# Side-chain requirements for a minibinder against a Streptomyces DUF3710 protein

A surface that mixes hydrophobic side chains, charged groups and exposed backbone poses a chemical problem: a binder must cover the nonpolar parts without depriving the polar ones of partners. The target here, a DUF3710 domain-containing protein from Streptomyces, presented such a surface to a 65-residue minibinder. All structures and binding effects were computational predictions, not experimental measurements.

Target sequence: MSSGAARRLLPAQPPAQVGKASASQELPAIDLGGLRIPAGTDFTLHAVRSEGRVCGVTVVRGSTALQLQAFHAIPGRNWDVIRGELYGKMMRGGGSAKEWSGPAGVEIRANVPTTRPDGSTKVMQVRFLGHDGPDWLLRGVVTGAGAAPESADQWAYRLFASTVVVPSFSPRENGVAIALSIPDAAGR

Starting binder: MDDLRERLALLFYLFFLFPSGKPDPNDPEYNKKMFRRIYDGMKIYEKNGKFTIKVDGIELEEIKI

A model of the two together, with the target as the first chain:
């Protein structure tokens, strides 16, 4: 494992999303343990649960979805490295990808081939976002209308940039997803 | 088939893609095969107005806020 590269890649994005949490946000937020996201009225949330543990969340607004997941950092495997691995996996697995300098930093825009029930191929557009924190990585995956090649929709990027990672919510283990907690909905 | 089912299958597939530590696929059909496996294997449940989608031991569950 190589040493971590904490170099900031793009000056156009806020580099310190955790700083907002440290300064006590005045806006309402949804506390998901290892992540905090801004409250909103026009989206739905979907927990991703594996083996009883919540490890990611998908936020859906209209025809656009943003999947969020945070990981404890692996020394030497920052977003630059992971982005290169993603590119290669897409190209060797029958897809296509290119790097793009976007509102949340360098992203991967990919075409993922899928198979319809009738055997025909459909290509789906995806945008992969990433942000390196001090000891963590936030990953975002945009699908649907907001991932279309000509889309200028900023919603997913603003949500990604406003996400607060709370790495202390689960024990530090290199490369392990930072756990999430679902607010108790028993009163519903 | 429904556009929603395709979008959900893609989200599940992409959830496992990084940072999985899995070896690079050495198969130009990999994306299509994995998508089809997830698409065909997803089970969708509705209870009390909430949707849960399951495949390969992973669940996607609506959160009420």
């Amino acid at each position: 494992m190589s040493s971590g590269a904490a170099r900031r890649l793009l000056p156009a994005q806020p580099p310190a999303q955790v700083g907002k949490a440290s300064a006590s946000q005045e806006l309402p937020a949804i506390d998901l343990g290892g992540l905090r996201i801004p409250a909103g009225t026009d989206f739905t949330l979907h927990a991703v649960r594996s083996e009883g543990r919540v490890c990611g969340v998908t936020v859906v607004r209209g025809s656009t979805a943003l999947q969020l997941q945070a990981f404890h950092a692996i020394p030497g495997r920052n977003w630059d490295v992971i982005r290169g691995e993603l590119y290669g996996k897409m190209m060797r697995g029958g897809g296509s990808a290119k790097e793009w300098s976007g509102p949340a930093g360098v992203e991967i825009r990919a075409n993922v081939p899928t198979t319809r029930p009738d055997g025909s191929t459909k290509v789906m557009q995806v945008r992969f976002l990433g942000h390196d924190g001090p000891d963590w990585l936030l990953r975002g995956v945009v699908t649907g209308a907001g991932a279309a090649p000509e889309s200028a929709d900023q919603w997913a990027y603003r949500l990604f940039a406003s996400t607060v990672v709370v790495p202390s919510f689960s024990p530090r283990e290199n490369g392990v997803a930072i756990a999430l907690s679902i607010p108790d909905a028993a009163g519903r | 088939m429904d556009d929603l089912r395709e979008r959900l299958a893609l989200l599940f597939y992409l959830f496992f893609l990084f940072p999985s530590g899995k070896p690079d696929p050495n198969d130009p059909e990999y994306n299509k095969k994995m998508f089809r496996r997830i698409y065909d294997g997803m089970k969708i449940y509705e209870k009390n107005g909430k949707f849960t989608i399951k495949v390969d031991g992973i669940e996607l569950e609506e959160i009420k806020i």

Each candidate was made from, and compared with, the best design so far, termed the template.

## 1. Pro19→Lys and Phe35→Tyr

With Pro19→Lys and Phe35→Tyr, predicted binding went up. In the loop after the binder's first helix, proline had rested against target Phe71, whereas lysine found no steady partner. In the second helix, tyrosine kept the ring contact with target Thr114 while adding a hydroxyl. Binder Glu59 gained a salt bridge to target Arg49, but the contacts did not clearly explain the improvement. Both mutations were carried forward.

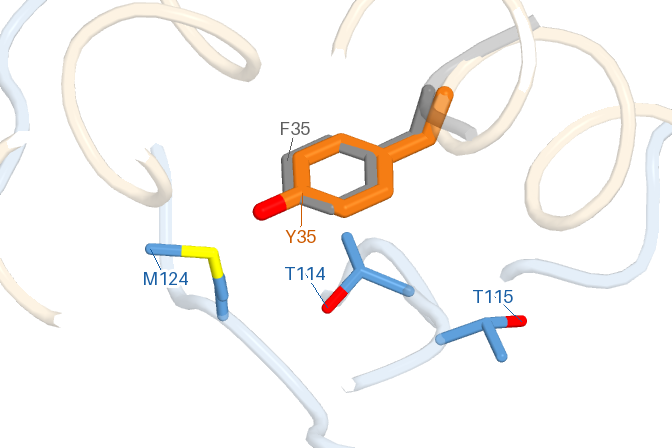
Phe35→Tyr, with the old side chain in gray, the new in orange, and target Thr114, Thr115 and Met124 in blue. Throughout, dashed lines are the polar contacts of just the one model drawn; the description keeps to bonds found in a majority of the models.

## 2. Leu17→Ile, Lys32→Leu and Tyr35→Glu

Leu17→Ile, Lys32→Leu and Tyr35→Glu made predicted binding far weaker, and the template was kept. Binder Leu17 had engaged target Lys89, binder Lys32 had hydrogen-bonded to target Thr121, and binder Tyr35 had lain against target Thr114. The candidate could not be placed reliably, so its contacts were unknown. Losing an amine and an aromatic ring from the second helix may have contributed.

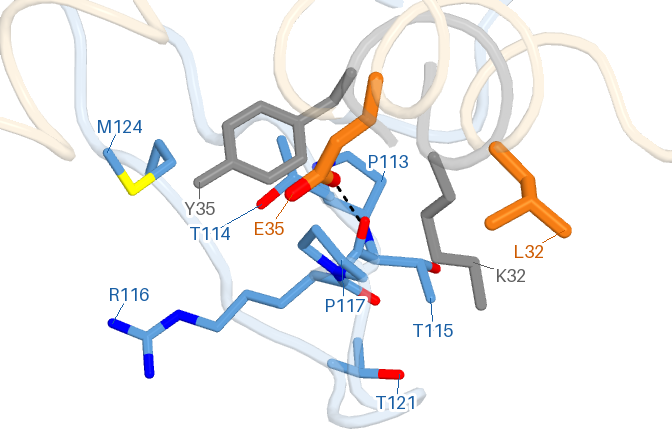
Tyr35→Glu and Lys32→Leu beside target residues Pro113 to Pro117, Thr121 and Met124.

## 3. Asp27→Gln, Glu61→Tyr and Ile63→His

For Asp27→Gln, Glu61→Tyr and Ile63→His, the predicted direction of binding was steeply downward, and none was retained. Binder Asp27, in a loop, had only grazed the target. Binder Glu61 and Ile63 had paired their backbones with a target strand, the glutamate also bridging to target Arg49 and the isoleucine nestling among target Leu45, Ala47 and Ile182. Polar histidine plausibly suited that patch poorly, although no dependable model of the complex emerged.

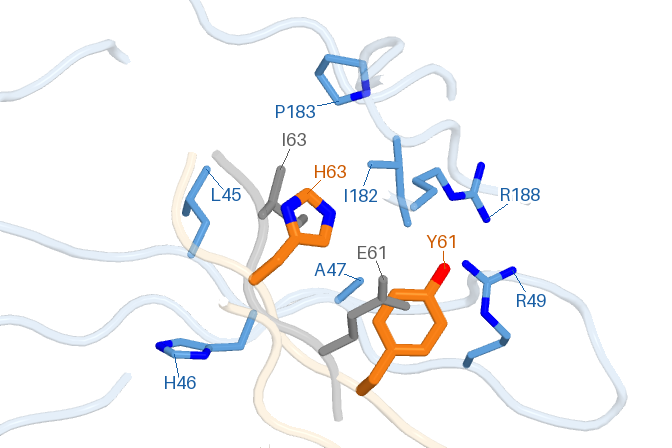
Ile63→His and Glu61→Tyr, overlaid on the template's pose, near target Leu45, Ala47, Arg49 and Ile182.

## 4. Glu62→Phe

Glu62→Phe appeared inconsequential for predicted binding and was not adopted. On the binder's third strand, the ring kept glutamate's contact with target His46 and also reached target Val48. However, the backbone hydrogen bond between binder Glu59 and target Arg49 was lost, perhaps offsetting the added packing.

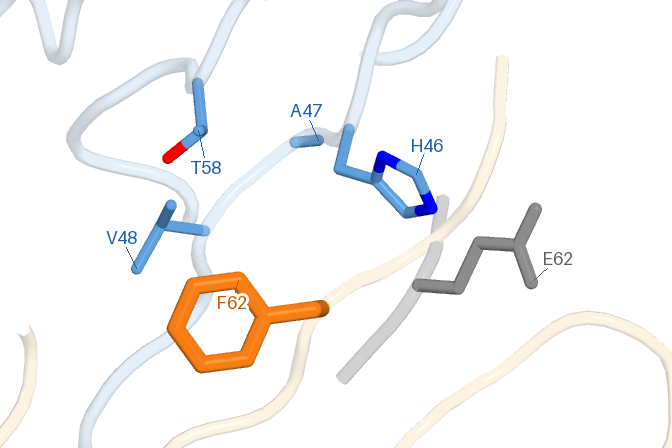
Glu62→Phe near target His46, Val48 and Thr58, with the old binder overlaid on the new pose.

## 5. Leu17→Glu

For modelled binding, Leu17→Glu was detrimental, so leucine stayed. Near the end of the first helix, it had leaned on target Lys89 and hydrogen-bonded to it through the backbone. Glutamate formed no lasting contact despite its complementary charge, and neighbouring binder Phe18 lost its packing against target Leu86, Phe128 and Val141. A carboxylate probably unsettled this largely nonpolar region.

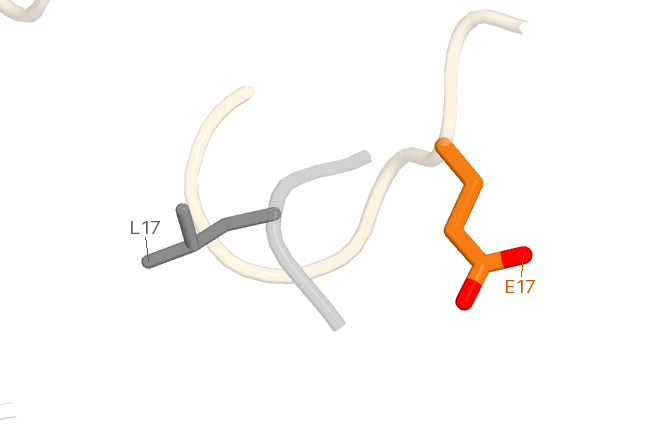
Leu17→Glu, with the old binder overlaid on the new pose and no target residue near enough to draw.

## 6. Glu6→Asp, Arg7→Gln and Glu61→Lys

The binder bearing Glu6→Asp, Arg7→Gln and Glu61→Lys was predicted to hold the target better than the template, and replaced it. In the first helix, the shorter aspartate preserved salt bridges to target Arg116 and Lys122 and added contact with target Met124. Glutamine gave up arginine's contact with target Ser63 and only brushed the surface. On the strand, lysine kept the backbone bond to target Ala47 but forfeited the salt bridge to target Arg49, which therefore seemed dispensable. No single mutation could be credited.

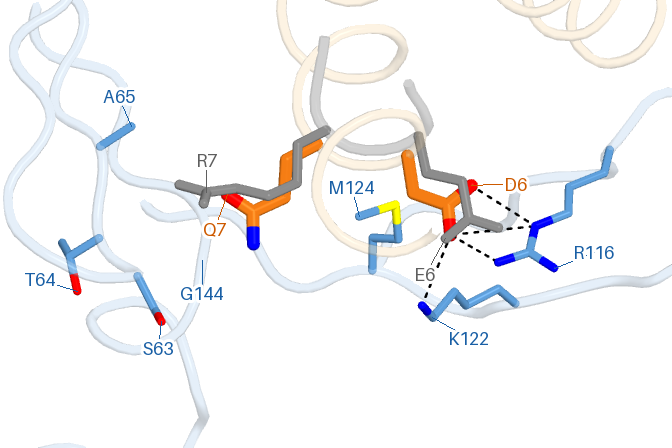
Glu6→Asp and Arg7→Gln with target Ser63, Arg116, Lys122 and Met124.

## 7. Gly21→Trp and Glu62→Ile

With Gly21→Trp and Glu62→Ile, computed binding went down sharply, and both were discarded. The loop glycine had skimmed target Lys89, while tryptophan found no stable contact. Isoleucine still touched target His46, but binder Lys61 now lay near the like charge of target Arg49. That repulsion, or the loss of glycine's backbone freedom, may have been responsible.

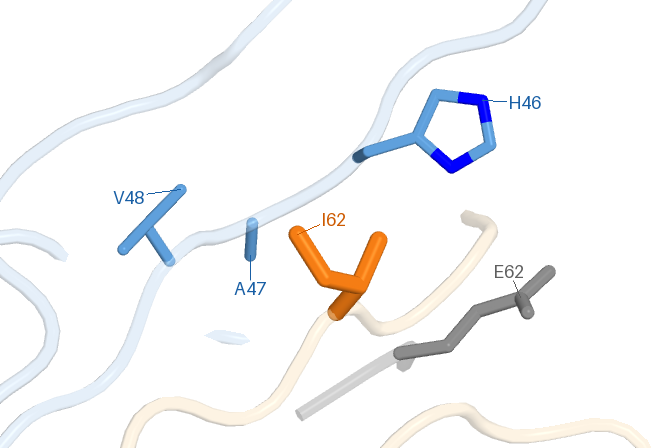
Glu62→Ile beside target His46, Ala47 and Val48, with the old binder overlaid on the new pose.

## 8. Asp2→His and Leu10→Glu

Asp2→His and Leu10→Glu made predicted binding much weaker, leaving the template unchanged. Histidine settled against target Arg116, which aspartate had scarcely reached. Further along the first helix, leucine had covered target Val112, Met124 and Thr143. Glutamate kept only the methionine among these and formed a salt bridge to target Lys122, while binder Asp6 lost its own. The candidate thus seemed to sacrifice hydrophobic packing merely to exchange one ion pair for another.

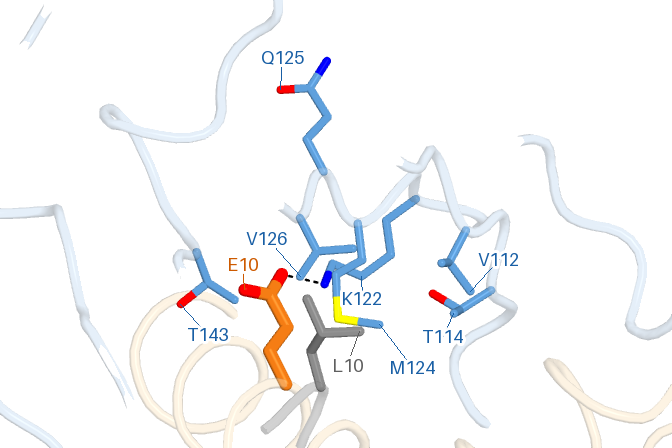
Leu10→Glu among target Val112, Lys122, Met124 and Thr143.

## 9. Leu11→Lys

Leu11→Lys sent predicted binding steeply downward and was rejected. This first-helix leucine had only lightly touched target Thr58, Gln67 and Thr143, whereas lysine lay against Thr58 and made a backbone hydrogen bond to Gln67. The closer contact probably failed to repay the cost of partly burying a charge. Binder Asp6 also lost its salt bridge to target Lys122.

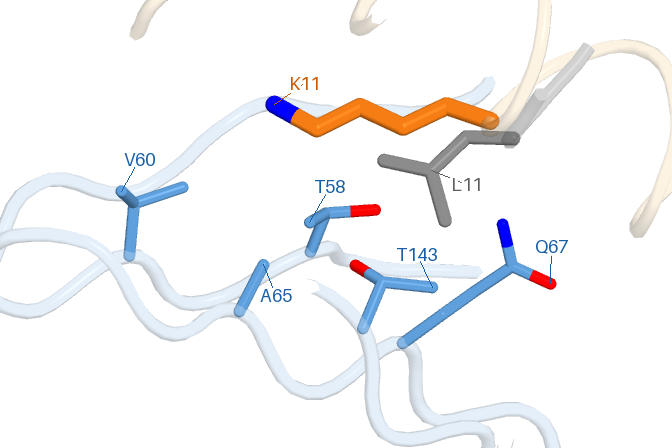
Leu11→Lys facing target Thr58, Val60, Gln67 and Thr143.

## 10. Tyr39→Thr and Leu60→Ile

Tyr39→Thr with Leu60→Ile appeared strongly detrimental to predicted binding, and the template stood. The second-helix tyrosine had lain across target Arg116 and Pro117, but the small threonine merely grazed target Thr115, and binder Asp40 also parted from target Pro117. On the strand, isoleucine kept target His46 and added Val48. The missing ring was the likelier cause, although it was not tested alone.

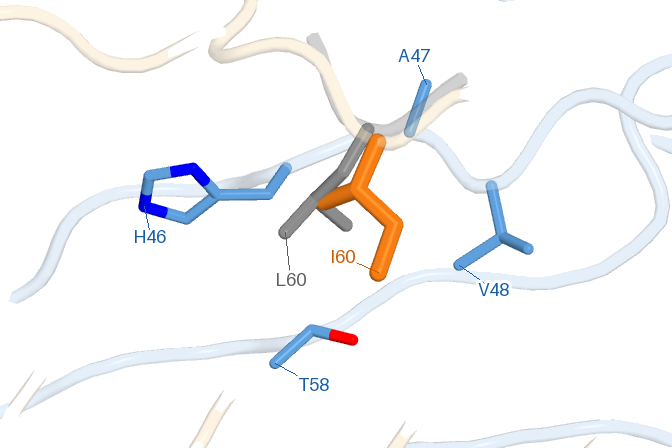
Leu60→Ile beside target His46, Val48 and Thr58.

## 11. Leu14→Trp and Tyr39→Met

For computed binding, Leu14→Trp with Tyr39→Met was detrimental, and neither was kept. The first-helix leucine had contacted target Val126 and Phe128; tryptophan instead met target Leu86, Phe128 and Arg139, perhaps crowding the site used by binder Phe18. Methionine held neither of tyrosine's contacts with target Arg116 and Pro117, again suggesting that a broad ring suited that surface.

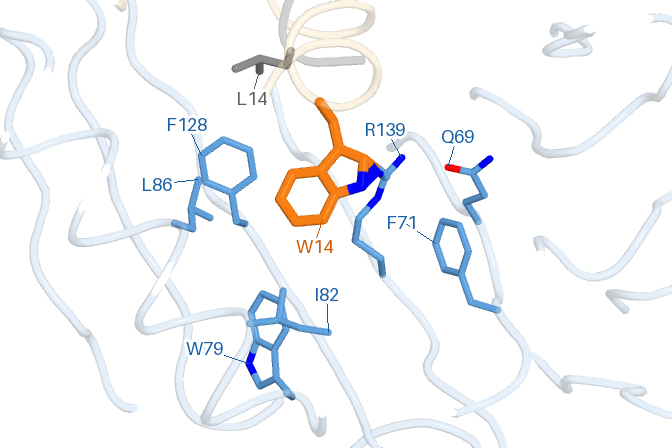
Leu14→Trp with target residues including Leu86, Phe128 and Arg139.

## 12. Tyr35→Asn, Ile58→Glu and Glu62→Tyr

The binder bearing Tyr35→Asn, Ile58→Glu and Glu62→Tyr was expected to bind less well than the template and was set aside. On the strand, the new glutamate hydrogen-bonded to target Ser50 and the backbone of target Glu51, and the new tyrosine spanned target Thr44 and His46. Asparagine, however, retained little of the former ring's packing against target Thr114 and Thr115, and binder Glu59 lost its salt bridge to target Arg49. These losses may have outweighed the gains.

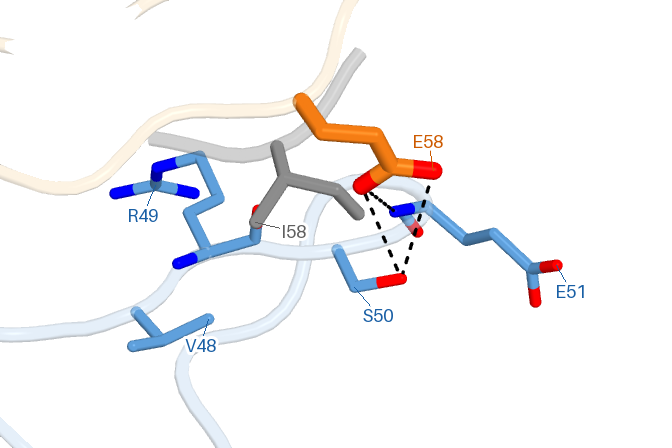
Ile58→Glu alongside target Val48, Arg49, Ser50 and Glu51.

## 13. Phe18→Leu

With Phe18→Leu, predicted binding went up, and the candidate became the template. At the end of the first helix, leucine kept contact with target Leu86, Phe128 and Arg139 but no longer reached target Val141. Since no contact was gained, the reason was uncertain; a smaller aliphatic side chain may have fitted with less strain.

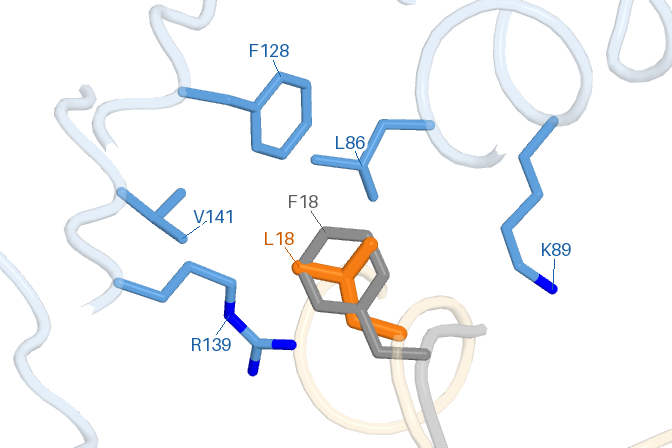
Phe18→Leu among target Leu86, Phe128, Arg139 and Val141.

## 14. Leu60→Phe

Leu60→Phe made essentially no difference to predicted binding, and leucine was retained. The side chain's contact shifted from target His46 to target Val48. This looked like an even exchange along the same target strand, suggesting room for different hydrophobic shapes.

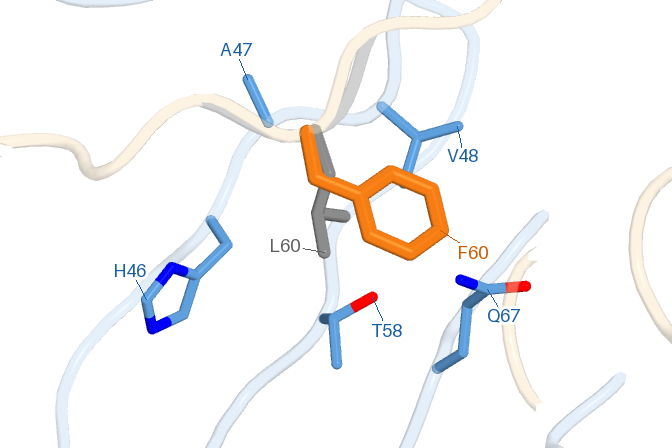
Leu60→Phe near target His46, Val48, Thr58 and Gln67.

## 15. Ile63→Val

Ile63→Val moved predicted binding in no clear direction and was not carried forward. Valine preserved the backbone bond to target Leu45 and the packing against target Leu45 and Ile182, while trading target Ala47 for Asp184 and Ala185. A slightly smaller branched hydrophobe apparently sufficed in the binder's tail.

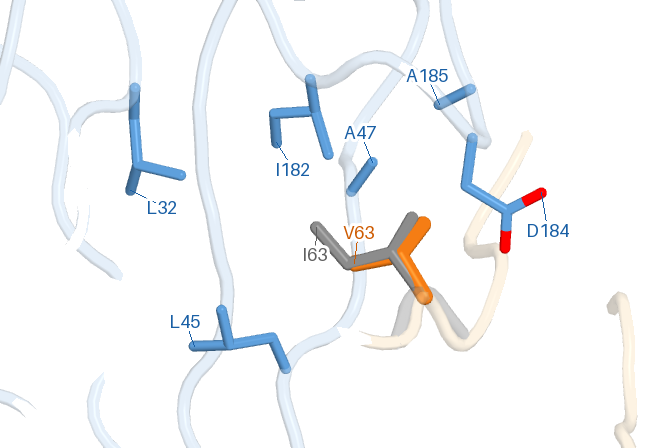
Ile63→Val with target Leu45, Ala47, Ile182, Asp184 and Ala185.

## 16. Leu17→Pro and Leu18→Ala

Leu17→Pro with Leu18→Ala appeared severely detrimental to modelled binding, and the template was kept. Neither new residue held a steady contact, so the backbone bond to target Lys89 vanished along with the packing against target Leu86, Phe128 and Arg139. Proline may have distorted the helix end, and alanine was probably too short to fill the site.

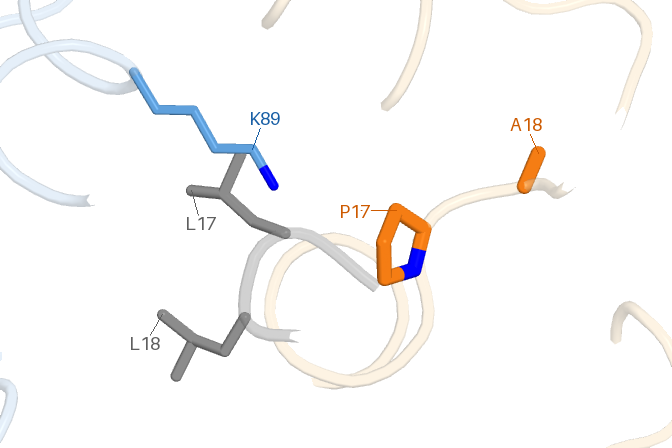
Leu18→Ala and Leu17→Pro near target Lys89, with the old binder overlaid on the new pose.

## What the predictions favored

The best design overall was candidate 13, predicted to bind far better than the starting binder. It carried Glu6→Asp, Arg7→Gln, Phe18→Leu, Pro19→Lys, Phe35→Tyr and Glu61→Lys, and its interface was modelled with confidence.

Final binder: MDDLRDQLALLFYLFFLLKSGKPDPNDPEYNKKMYRRIYDGMKIYEKNGKFTIKVDGIELKEIKI

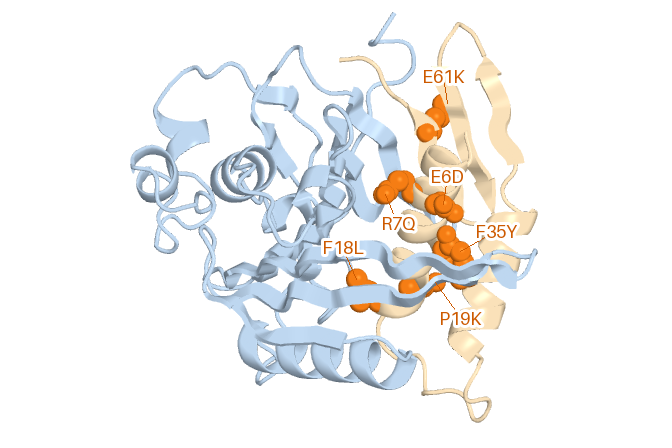
The final complex, with the target in pale blue, the binder in pale orange and the side chains that differ from the start as orange spheres.

On the binder's first helix, the predictions favored a nonpolar face: Leu10 against target Val112 and Met124, Leu11 against target Thr143, Leu14 against target Val126, and Phe15 against target Val48 and Cys55. At binder position 18, facing target Leu86 and Phe128, leucine was preferred to phenylalanine. Charges suited the margins, where binder Asp3 and Asp6 met target Lys122 and binder Lys19 met target Glu51.

On the second helix, the favored design placed tyrosines at positions 35 and 39, over target Thr114 to Pro117. The binder's third strand and tail paired with target Arg49, Ala47 and Leu45 through the backbones of positions 59, 61 and 63. Binder positions 60 and 62 each tolerated phenylalanine without benefit, and position 63 accepted isoleucine or valine.

The clearest things to avoid in the binder were lysine at position 11 and glutamate at 17, each of which lowered predicted binding alone. With less certainty, because they came with other mutations, the predictions also disfavored a charge at 10, tryptophan at 14 or 21, proline at 17, alanine at 18, histidine at 63, and loss of the aromatic ring at 35 or 39.